The target is a DUF6985 domain-containing protein from Massilia.

Target sequence: MNVPNMFGLFKSRPCHHPDLGTLTRSRGMWRGALRLASHPVPVAVSGTRQGPDAAALAAACAAPGLLPGWMPIVARALFDHYAPGLDAYRRGEFDTADDPFPLISKPAEVWKHVKLVFLAASPVDGQMMTELGYETAWDIEHTLCARFVGNDFIELNGSVLPP

Starting minibinder: MPLSPEDEALLSALERGLYVYVLLLERSGPDDEERRRMEEIIREMKEAIESGDAERMRAAVRRAYEANPEFRERMPMLGKFLR

Computed backbone of the complex, before any changes:
């Protein structure tokens, strides 16, 4: 069951955005890139076949300026997700021979053990939700998603599918 | 000839739903019978999107929601189009 090109489904013409570069539409989202945390990060924003949503573009473009204020909040949430795993590791409940378990003692240390892998912006229940997807060294089976509405942290979602 | 704004929104949400449903098939590793059922629903979603028929698209959403509670949980926004 592989559908890499959507079986000949509709293709929208690419468009250019000054901050996100060339935007292409696939899997119901408009996709570009944005420099976050010192590296390019894939970006997906909501929209229709005619183009990306203006509010979603605005939310995505605001993220670089908001990220410094978000980082301490996200660090706390990621650390709180990490901590139960440390207890299980210390009890010998899983094999770490191929995937060393990181030893983290405080929230600020999480950043050495995670990777920001996407930014997404789309409406959820009438509000523009910005999502930051993180891969972590302590939970290689899941991508964790920090969710914001504007500057307000909503949750860390413990298991997300890529946009 | 063009779809209404509401029908365009449904189409876009269903295109994302199709991708999510494919990922659920790949991650769940279903047995042969469940796999065939999921593949049939995927085909119905694709055909509905290709048709541009809002009634067919809504039917595909209902079918997917009824068949897969995890899909409903991950794609709750599709529910607003079923009214």
């Amino acid at each position: 069951m592989n559908v890499p090109n959507m079986f000949g489904l509709f293709k929208s013409r690419p468009c250019h955005h000054p901050d996100l570069g060339t935007l292409t539409r696939s899997r119901g989202m408009w996709r570009g890139a944005l420099r976050l945390a010192s590296h390019p990060v894939p970006v997906a924003v909501s929209g229709t076949r005619q183009g990306p949503d203006a509010a979603a573009l605005a939310a995505a473009c605001a993220a670089p300026g908001l990220l410094p204020g978000w980082m301490p909040i996200v660090a706390r949430a990621l650390f709180d997700h990490y901590a139960p795993g440390l207890d299980a590791y210390r009890r010998g409940e899983f094999d770490t021979a191929d995937d060393p378990f990181p030893l983290i003692s405080k929230p600020a240390e999480v950043w050495k053990h995670v990777k920001l892998v996407f930014l997404a912006a789309s409406p959820v229940d009438g509000q523009m939700m910005t999502e930051l997807g993180y891969e972590t060294a302590w939970d290689i089976e899941h991508t964790l998603c920090a969710r914001f509405v504007g500057n307000d942290f909503i949750e860390l979602n413990g298991s997300v599918l890529p946009p | 000839m063009p779809l209404s704004p509401e029908d365009e929104a449904l189409l876009s949400a269903l295109e994302r739903g199709l991708y999510v449903y494919v990922l659920l098939l790949e991650r769940s590793g279903p047995d042969d019978e469940e796999r065939r059922r999921m593949e049939e629903i995927i085909r119905e979603m694709k055909e509905a999107i290709e048709s541009g028929d809002a009634e067919r698209m809504r039917a595909a959403v209902r079918r997917a929601y009824e068949a897969n509670p995890e899909f409903r949980e991950r794609m709750p926004m599709l529910g607003k189009f079923l009214r």

Every structure here is computer-generated, and every effect on binding is a prediction from those modelled interfaces rather than a measurement.

Step 1 changes the binder's Ala9 to Gln, Lys46 to Arg and Arg74 to Tyr. The combination is predicted to be beneficial and becomes the baseline. Arg74 rested against the target's Leu161, whereas the tyrosine covers Ser159, Val160 and Leu161. An aromatic ring plausibly suits this largely nonpolar stretch better than a charge does. Position 9 still only grazes the target's Thr48 and position 46 makes no lasting contact, so Tyr74 is the likeliest contributor, though it is not tested alone.

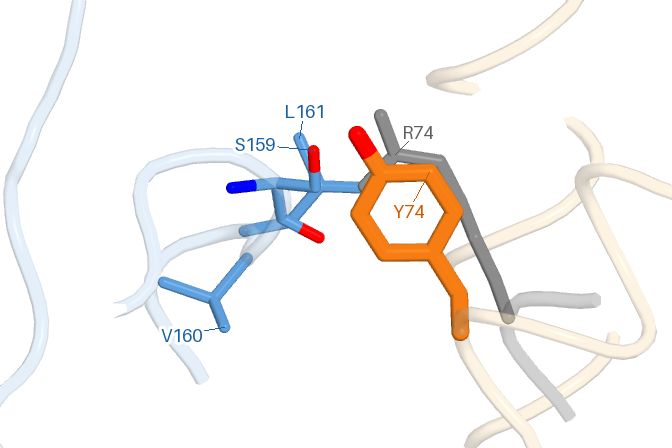
Arg74 to Tyr beside target Ser159, Val160 and Leu161, with the old side chain gray, the new one orange and target residues blue. Dashes in these pictures mark polar contacts in a single prediction; the description keeps to bonds found in a majority of the models.

Step 2 takes Arg16 to His, in the binder's first helix, and computed binding goes up. The arginine hydrogen-bonded to the backbone of target Leu161 and Pro162, but sat near the like charge of Arg31. Histidine keeps the contact with Pro163, packs against Met29 and bonds to the backbone of target Arg27. Relief of charge repulsion may explain the gain. The binder also shifts, bringing its Ser12, Leu24 and Pro76 against the target's Gly28, Leu161 and Val124, respectively. His16 is carried forward.

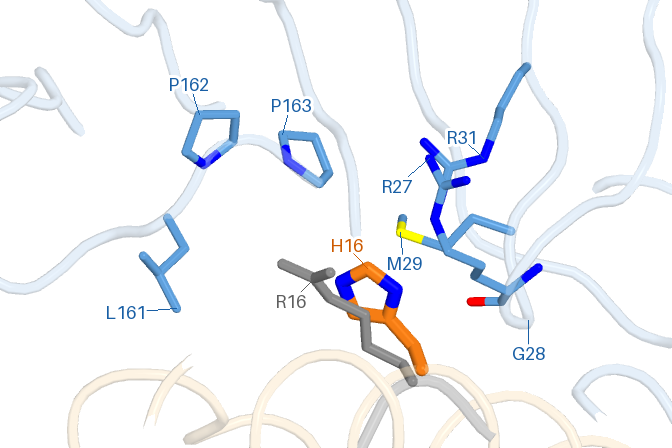
Arg16 to His, with target Arg27, Met29, Arg31 and Pro163 among the residues drawn.

Step 3 combines Leu11 to Lys, Arg27 to Tyr and Glu73 to Gln in the binder. Predicted affinity falls sharply, and the baseline stays. The variant has no reliable bound arrangement to inspect. Leu11 lay against target Arg49, where a lysine could be repelled. Glu73 hydrogen-bonded to target Ser159, and the binder's Arg27 only skimmed the surface. Any of these mutations could be responsible.

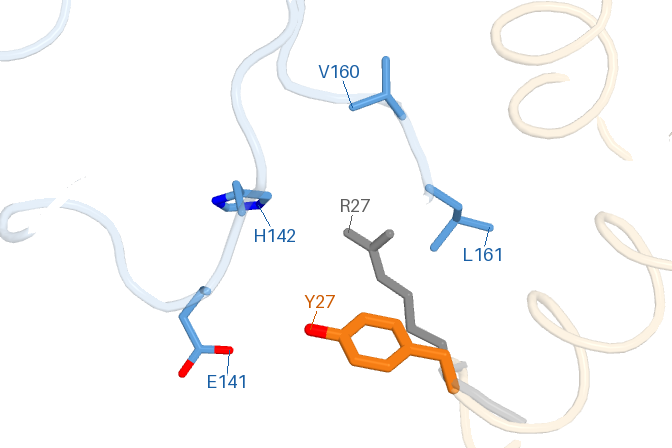
Binder Arg27 to Tyr, overlaid on the earlier pose near target Glu141, His142, Val160 and Leu161.

Step 4 makes Leu18 to Tyr and Glu50 to Leu. This variant is predicted to bind more tightly and is the new baseline. Position 18 trades the target's Phe7 for Val3, while position 50, previously without a stable contact, brushes Met6 and Phe10. Both mutations may suit the target's hydrophobic N-terminal segment. Elsewhere, binder Leu11 reaches Phe10, and Glu15 and Tyr74 gain hydrogen bonds involving backbone atoms with target Gly28 and Arg147. The bonds from His16 to target Arg27 and from Glu73 to target Ser159 disappear.

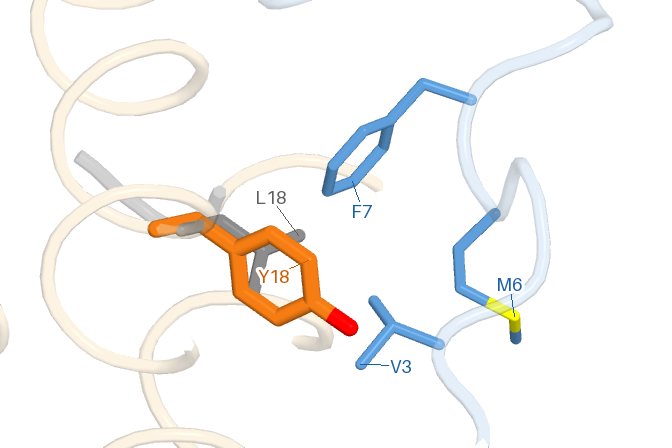
Leu18 to Tyr beside target Val3, Met6 and Phe7.

In step 5, Gln9 to Asn and His16 to Met, the predicted effect is strongly negative, so neither is kept. Position 9 remains peripheral, but Met16 touches only the target's Pro163, losing Met29. Farther away, the binder's Arg27 leaves Leu161, and the backbones of Glu73 and Tyr74 let go of target Arg147. The compact histidine ring may seat the helix better than a flexible chain, although the two mutations are not separated.

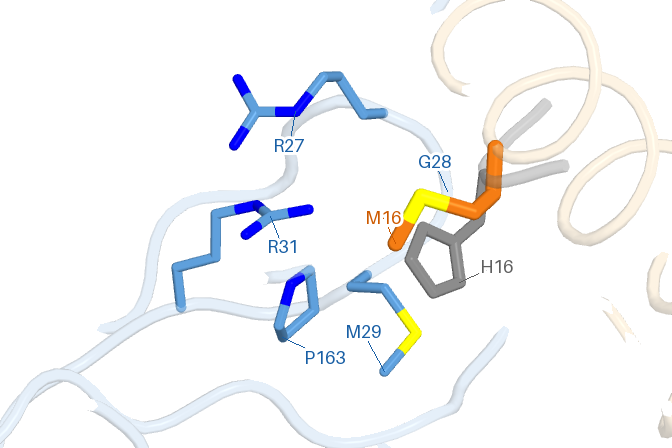
His16 to Met, with target Met29 and Pro163 among its neighbors.

Step 6 is Glu8 to Ser alone, which is predicted to be deleterious and is dropped. Serine still touches the target's Thr48 but cannot form the salt bridge to Arg49. Binder Glu15 picks up that arginine while losing contacts with target Arg27 and Gly28, and Leu11 leaves Phe10. New hydrogen bonds from His16 and Tyr19 apparently do not compensate, which suggests that Arg49 is best served by an acid at position 8.

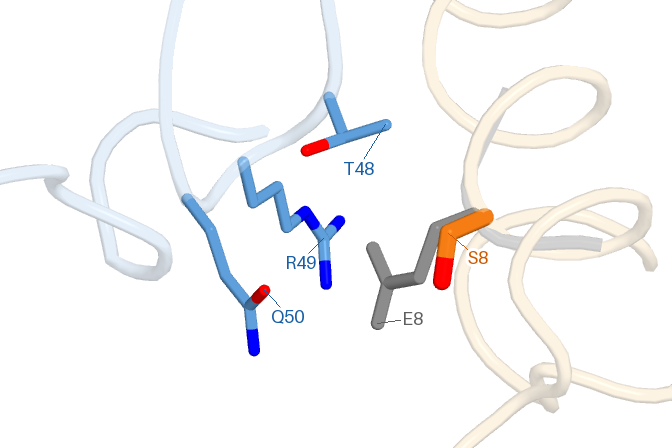
Glu8 to Ser next to target Thr48, Arg49 and Gln50.

Step 7, Ile49 to Val in the binder's second helix, is predicted to be neutral. Both side chains pack against the target's Phe10, so the extra methyl group seems dispensable. A few contacts appear elsewhere, including binder Met77 with target Ser122, without a clear benefit. The baseline keeps isoleucine.

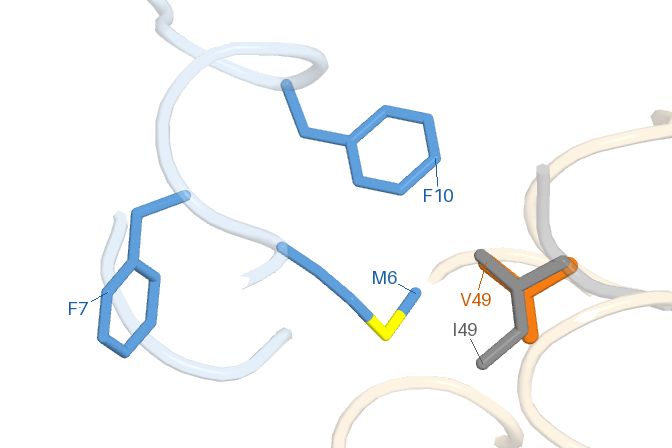
Ile49 to Val near target Met6, Phe7 and Phe10.

Step 8 changes Glu15 to Arg. Computed binding goes down steeply, and the mutation is discarded. In the baseline, Glu15 forms a salt bridge with the target's Arg25, lies against its Arg27 and Gly28, and hydrogen-bonds to the Gly28 backbone. The variant cannot be placed with confidence, but the likely problem is a positive charge replacing an acid among target arginines.

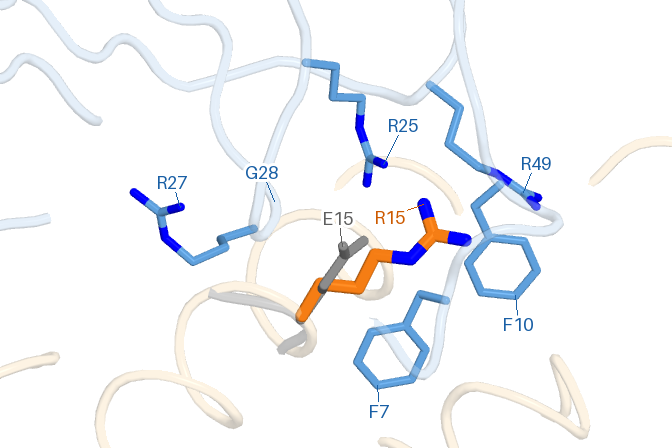
Glu15 to Arg, superimposed on the earlier pose near target Arg25, Arg27, Gly28 and Arg49.

Step 9 brings together Glu15 to Asp, Tyr19 to Leu and binder Arg27 to Gln. Predicted affinity falls a long way, leaving the baseline unchanged. No dependable complex emerges. Aspartate keeps the charge but may be too short to reach the target's Arg25. Leucine removes the ring that lay against target Phe7 and Arg27, and the binder's own Arg27 had been touching Leu161. The loss cannot be assigned to one mutation.

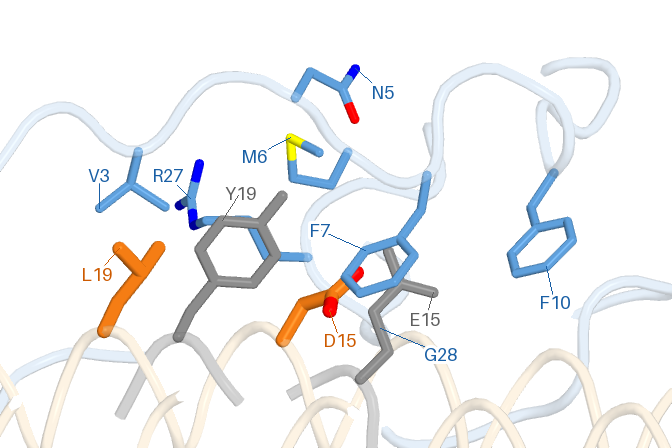
Glu15 to Asp and Tyr19 to Leu on the earlier pose, near target Phe7, Arg27 and Gly28.

Step 10 tries Glu15 to Lys, Tyr19 to Leu and Tyr74 to Leu. The set is predicted to be highly deleterious and is not adopted. Its placement on the target is uncertain. Lysine repeats the charge reversal of step 8, which might be enough by itself. The leucines also remove binder rings from target Phe7 and from the Ser159 to Leu161 stretch.

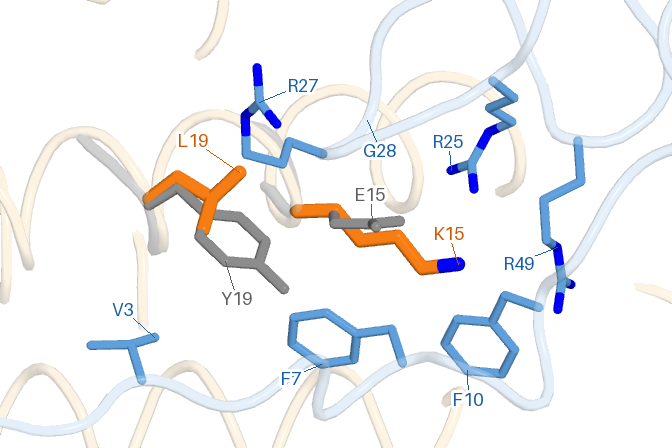
Glu15 to Lys and Tyr19 to Leu, laid onto the earlier pose near target Phe7, Arg25 and Arg27.

For step 11, Glu26 to Leu and Arg27 to Gln in the binder, computed binding is essentially unchanged, and so the baseline holds. Position 26 moves from grazing target Met1 to grazing Val3, and Gln27 has only a faint contact with Leu161. Binder Glu15 swaps its backbone partner from Gly28 to Leu9, while Tyr18 and Val22 leave Val3. Both mutated positions appear tolerant, making Gln27 an unlikely main cause of the loss in step 9.

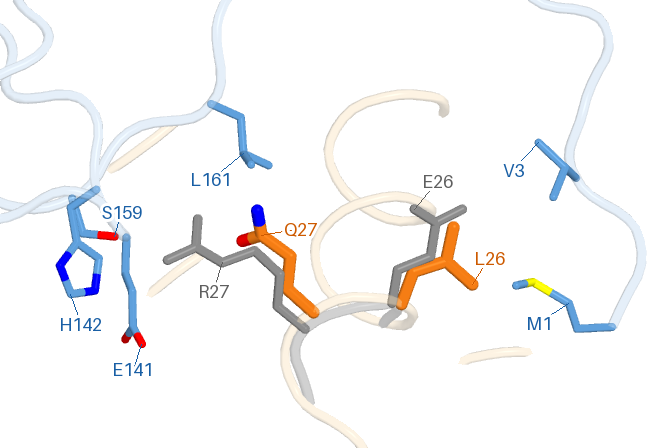
Binder Arg27 to Gln and Glu26 to Leu, with target Met1, Val3 and Leu161 among the residues shown.

Step 12 pairs Tyr19 to Ile with Leu23 to Phe. The variant is predicted to bind much more weakly and is set aside. Ile19 still touches the target's Arg27 but loses Phe7, while Phe23 packs against Leu161 as leucine did. The binder's Glu15 loses its bond to Gly28, Tyr18 leaves Val3 and Arg27 leaves Leu161, although Glu73 regains Ser159. The missing tyrosine ring, the added bulk at position 23, or both may unsettle the helix.

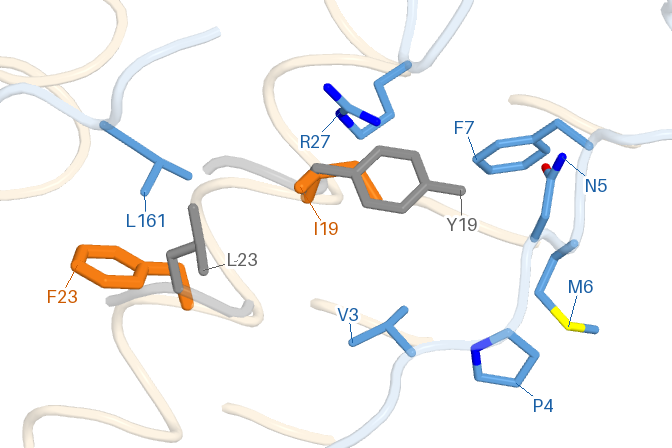
Tyr19 to Ile and Leu23 to Phe near target Phe7, Arg27 and Leu161.

Step 13 introduces Glu15 to Arg, Tyr18 to Ser and Tyr19 to Trp. The predicted effect is large and negative, and none is carried forward. There is no trustworthy model of the bound state. Serine probably gives up the packing against target Val3, but Arg15 alone already caused a comparable loss, so this says little about Ser18 or Trp19.

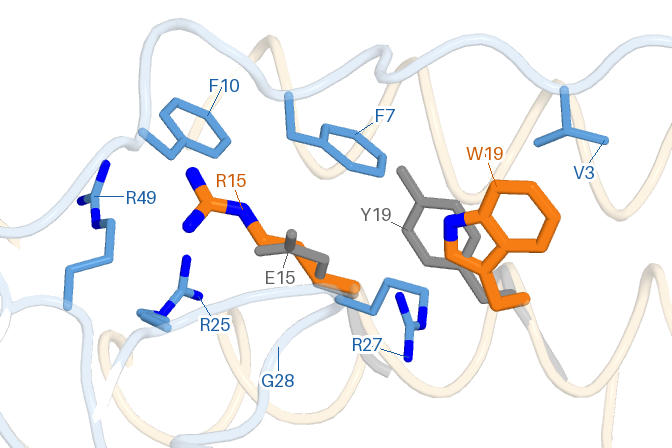
Glu15 to Arg and Tyr19 to Trp, placed on the earlier pose near target Phe7, Arg25 and Arg27.

Step 14 is the single mutation Glu15 to Asn. Predicted affinity falls heavily, and glutamate stays. Once more the binder finds no convincing position. Asparagine adds no positive charge, so repulsion cannot be the whole explanation at this site. Losing glutamate's charge, its reach toward target Arg25, or both seems sufficient.

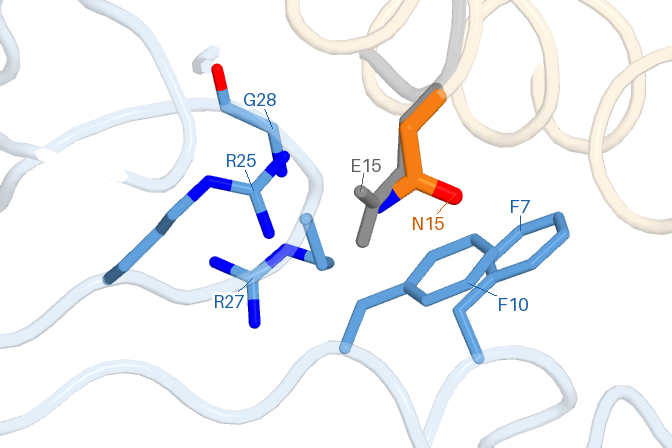
Glu15 to Asn, overlaid on the earlier pose beside target Arg25, Arg27 and Gly28.

Step 15 makes Ser12 to Asn, Tyr19 to Asp and Arg83 to Met. Computed binding goes far down, so the baseline is retained. The variant's binding mode is unresolved, but each original residue had a role. Ser12 hydrogen-bonded to the target's Arg25 and Gly47 backbone, Tyr19 covered Phe7, and the terminal Arg83 formed a salt bridge with Asp125. A charge beside Phe7 is plausibly costly, though the individual effects are unknown.

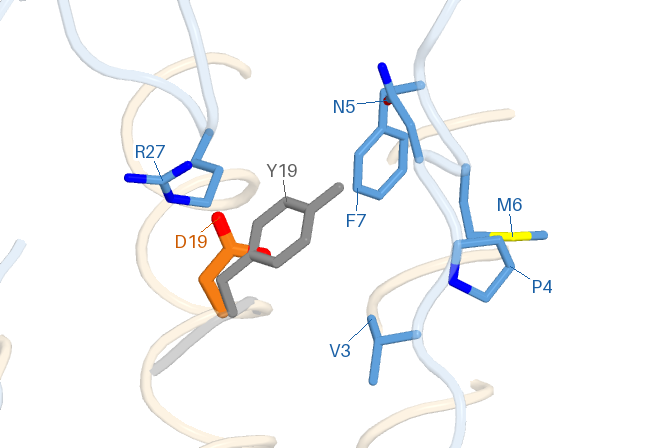
Tyr19 to Asp, superimposed on the earlier pose near target Met6, Phe7 and Arg27.

The best design overall is the one from step 4, predicted to bind much more tightly than the start and with a confidently modelled interface. It carries Ala9 to Gln, Arg16 to His, Leu18 to Tyr, Lys46 to Arg, Glu50 to Leu and Arg74 to Tyr.

Final sequence: MPLSPEDEQLLSALEHGYYVYVLLLERSGPDDEERRRMEEIIREMREAILSGDAERMRAAVRRAYEANPEFREYMPMLGKFLR

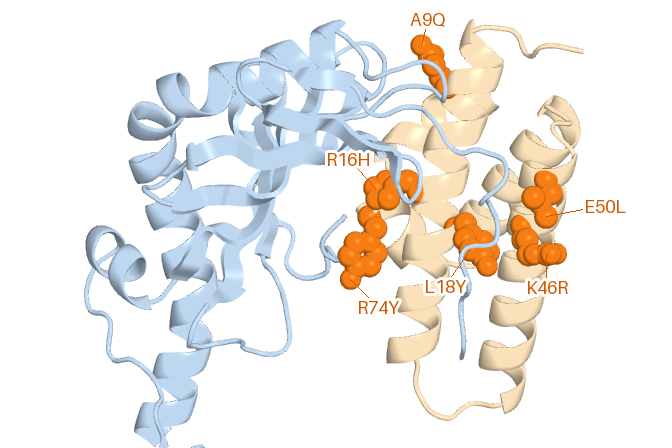
The final complex, with the target pale blue, the binder pale orange and the side chains that differ from the start as orange spheres.

For this target, the predictions favor a first helix that meets the arginine-rich patch with acids: Glu15 for the target's Arg25 and Glu8 for its Arg49. They also favor histidine over arginine at binder position 16, against target Met29 and Pro163. These preferences rest on single mutations.

With less direct evidence, the predictions favor nonpolar or aromatic cover for the target's N-terminal segment, from binder Leu11, Tyr18, Tyr19 and either Ile or Val at 49. The same holds around target Leu161, which is met by Leu23, Leu24 and Tyr74. Binder Ser12 and Arg83 supply polar contacts worth keeping, while positions 26 and 27 appear to have some freedom. The changes to avoid are positive charge facing the target's arginines, removal of the acid at 8, and above all replacement of Glu15. Replacing Tyr19 also looks risky, although it was only ever changed alongside other residues.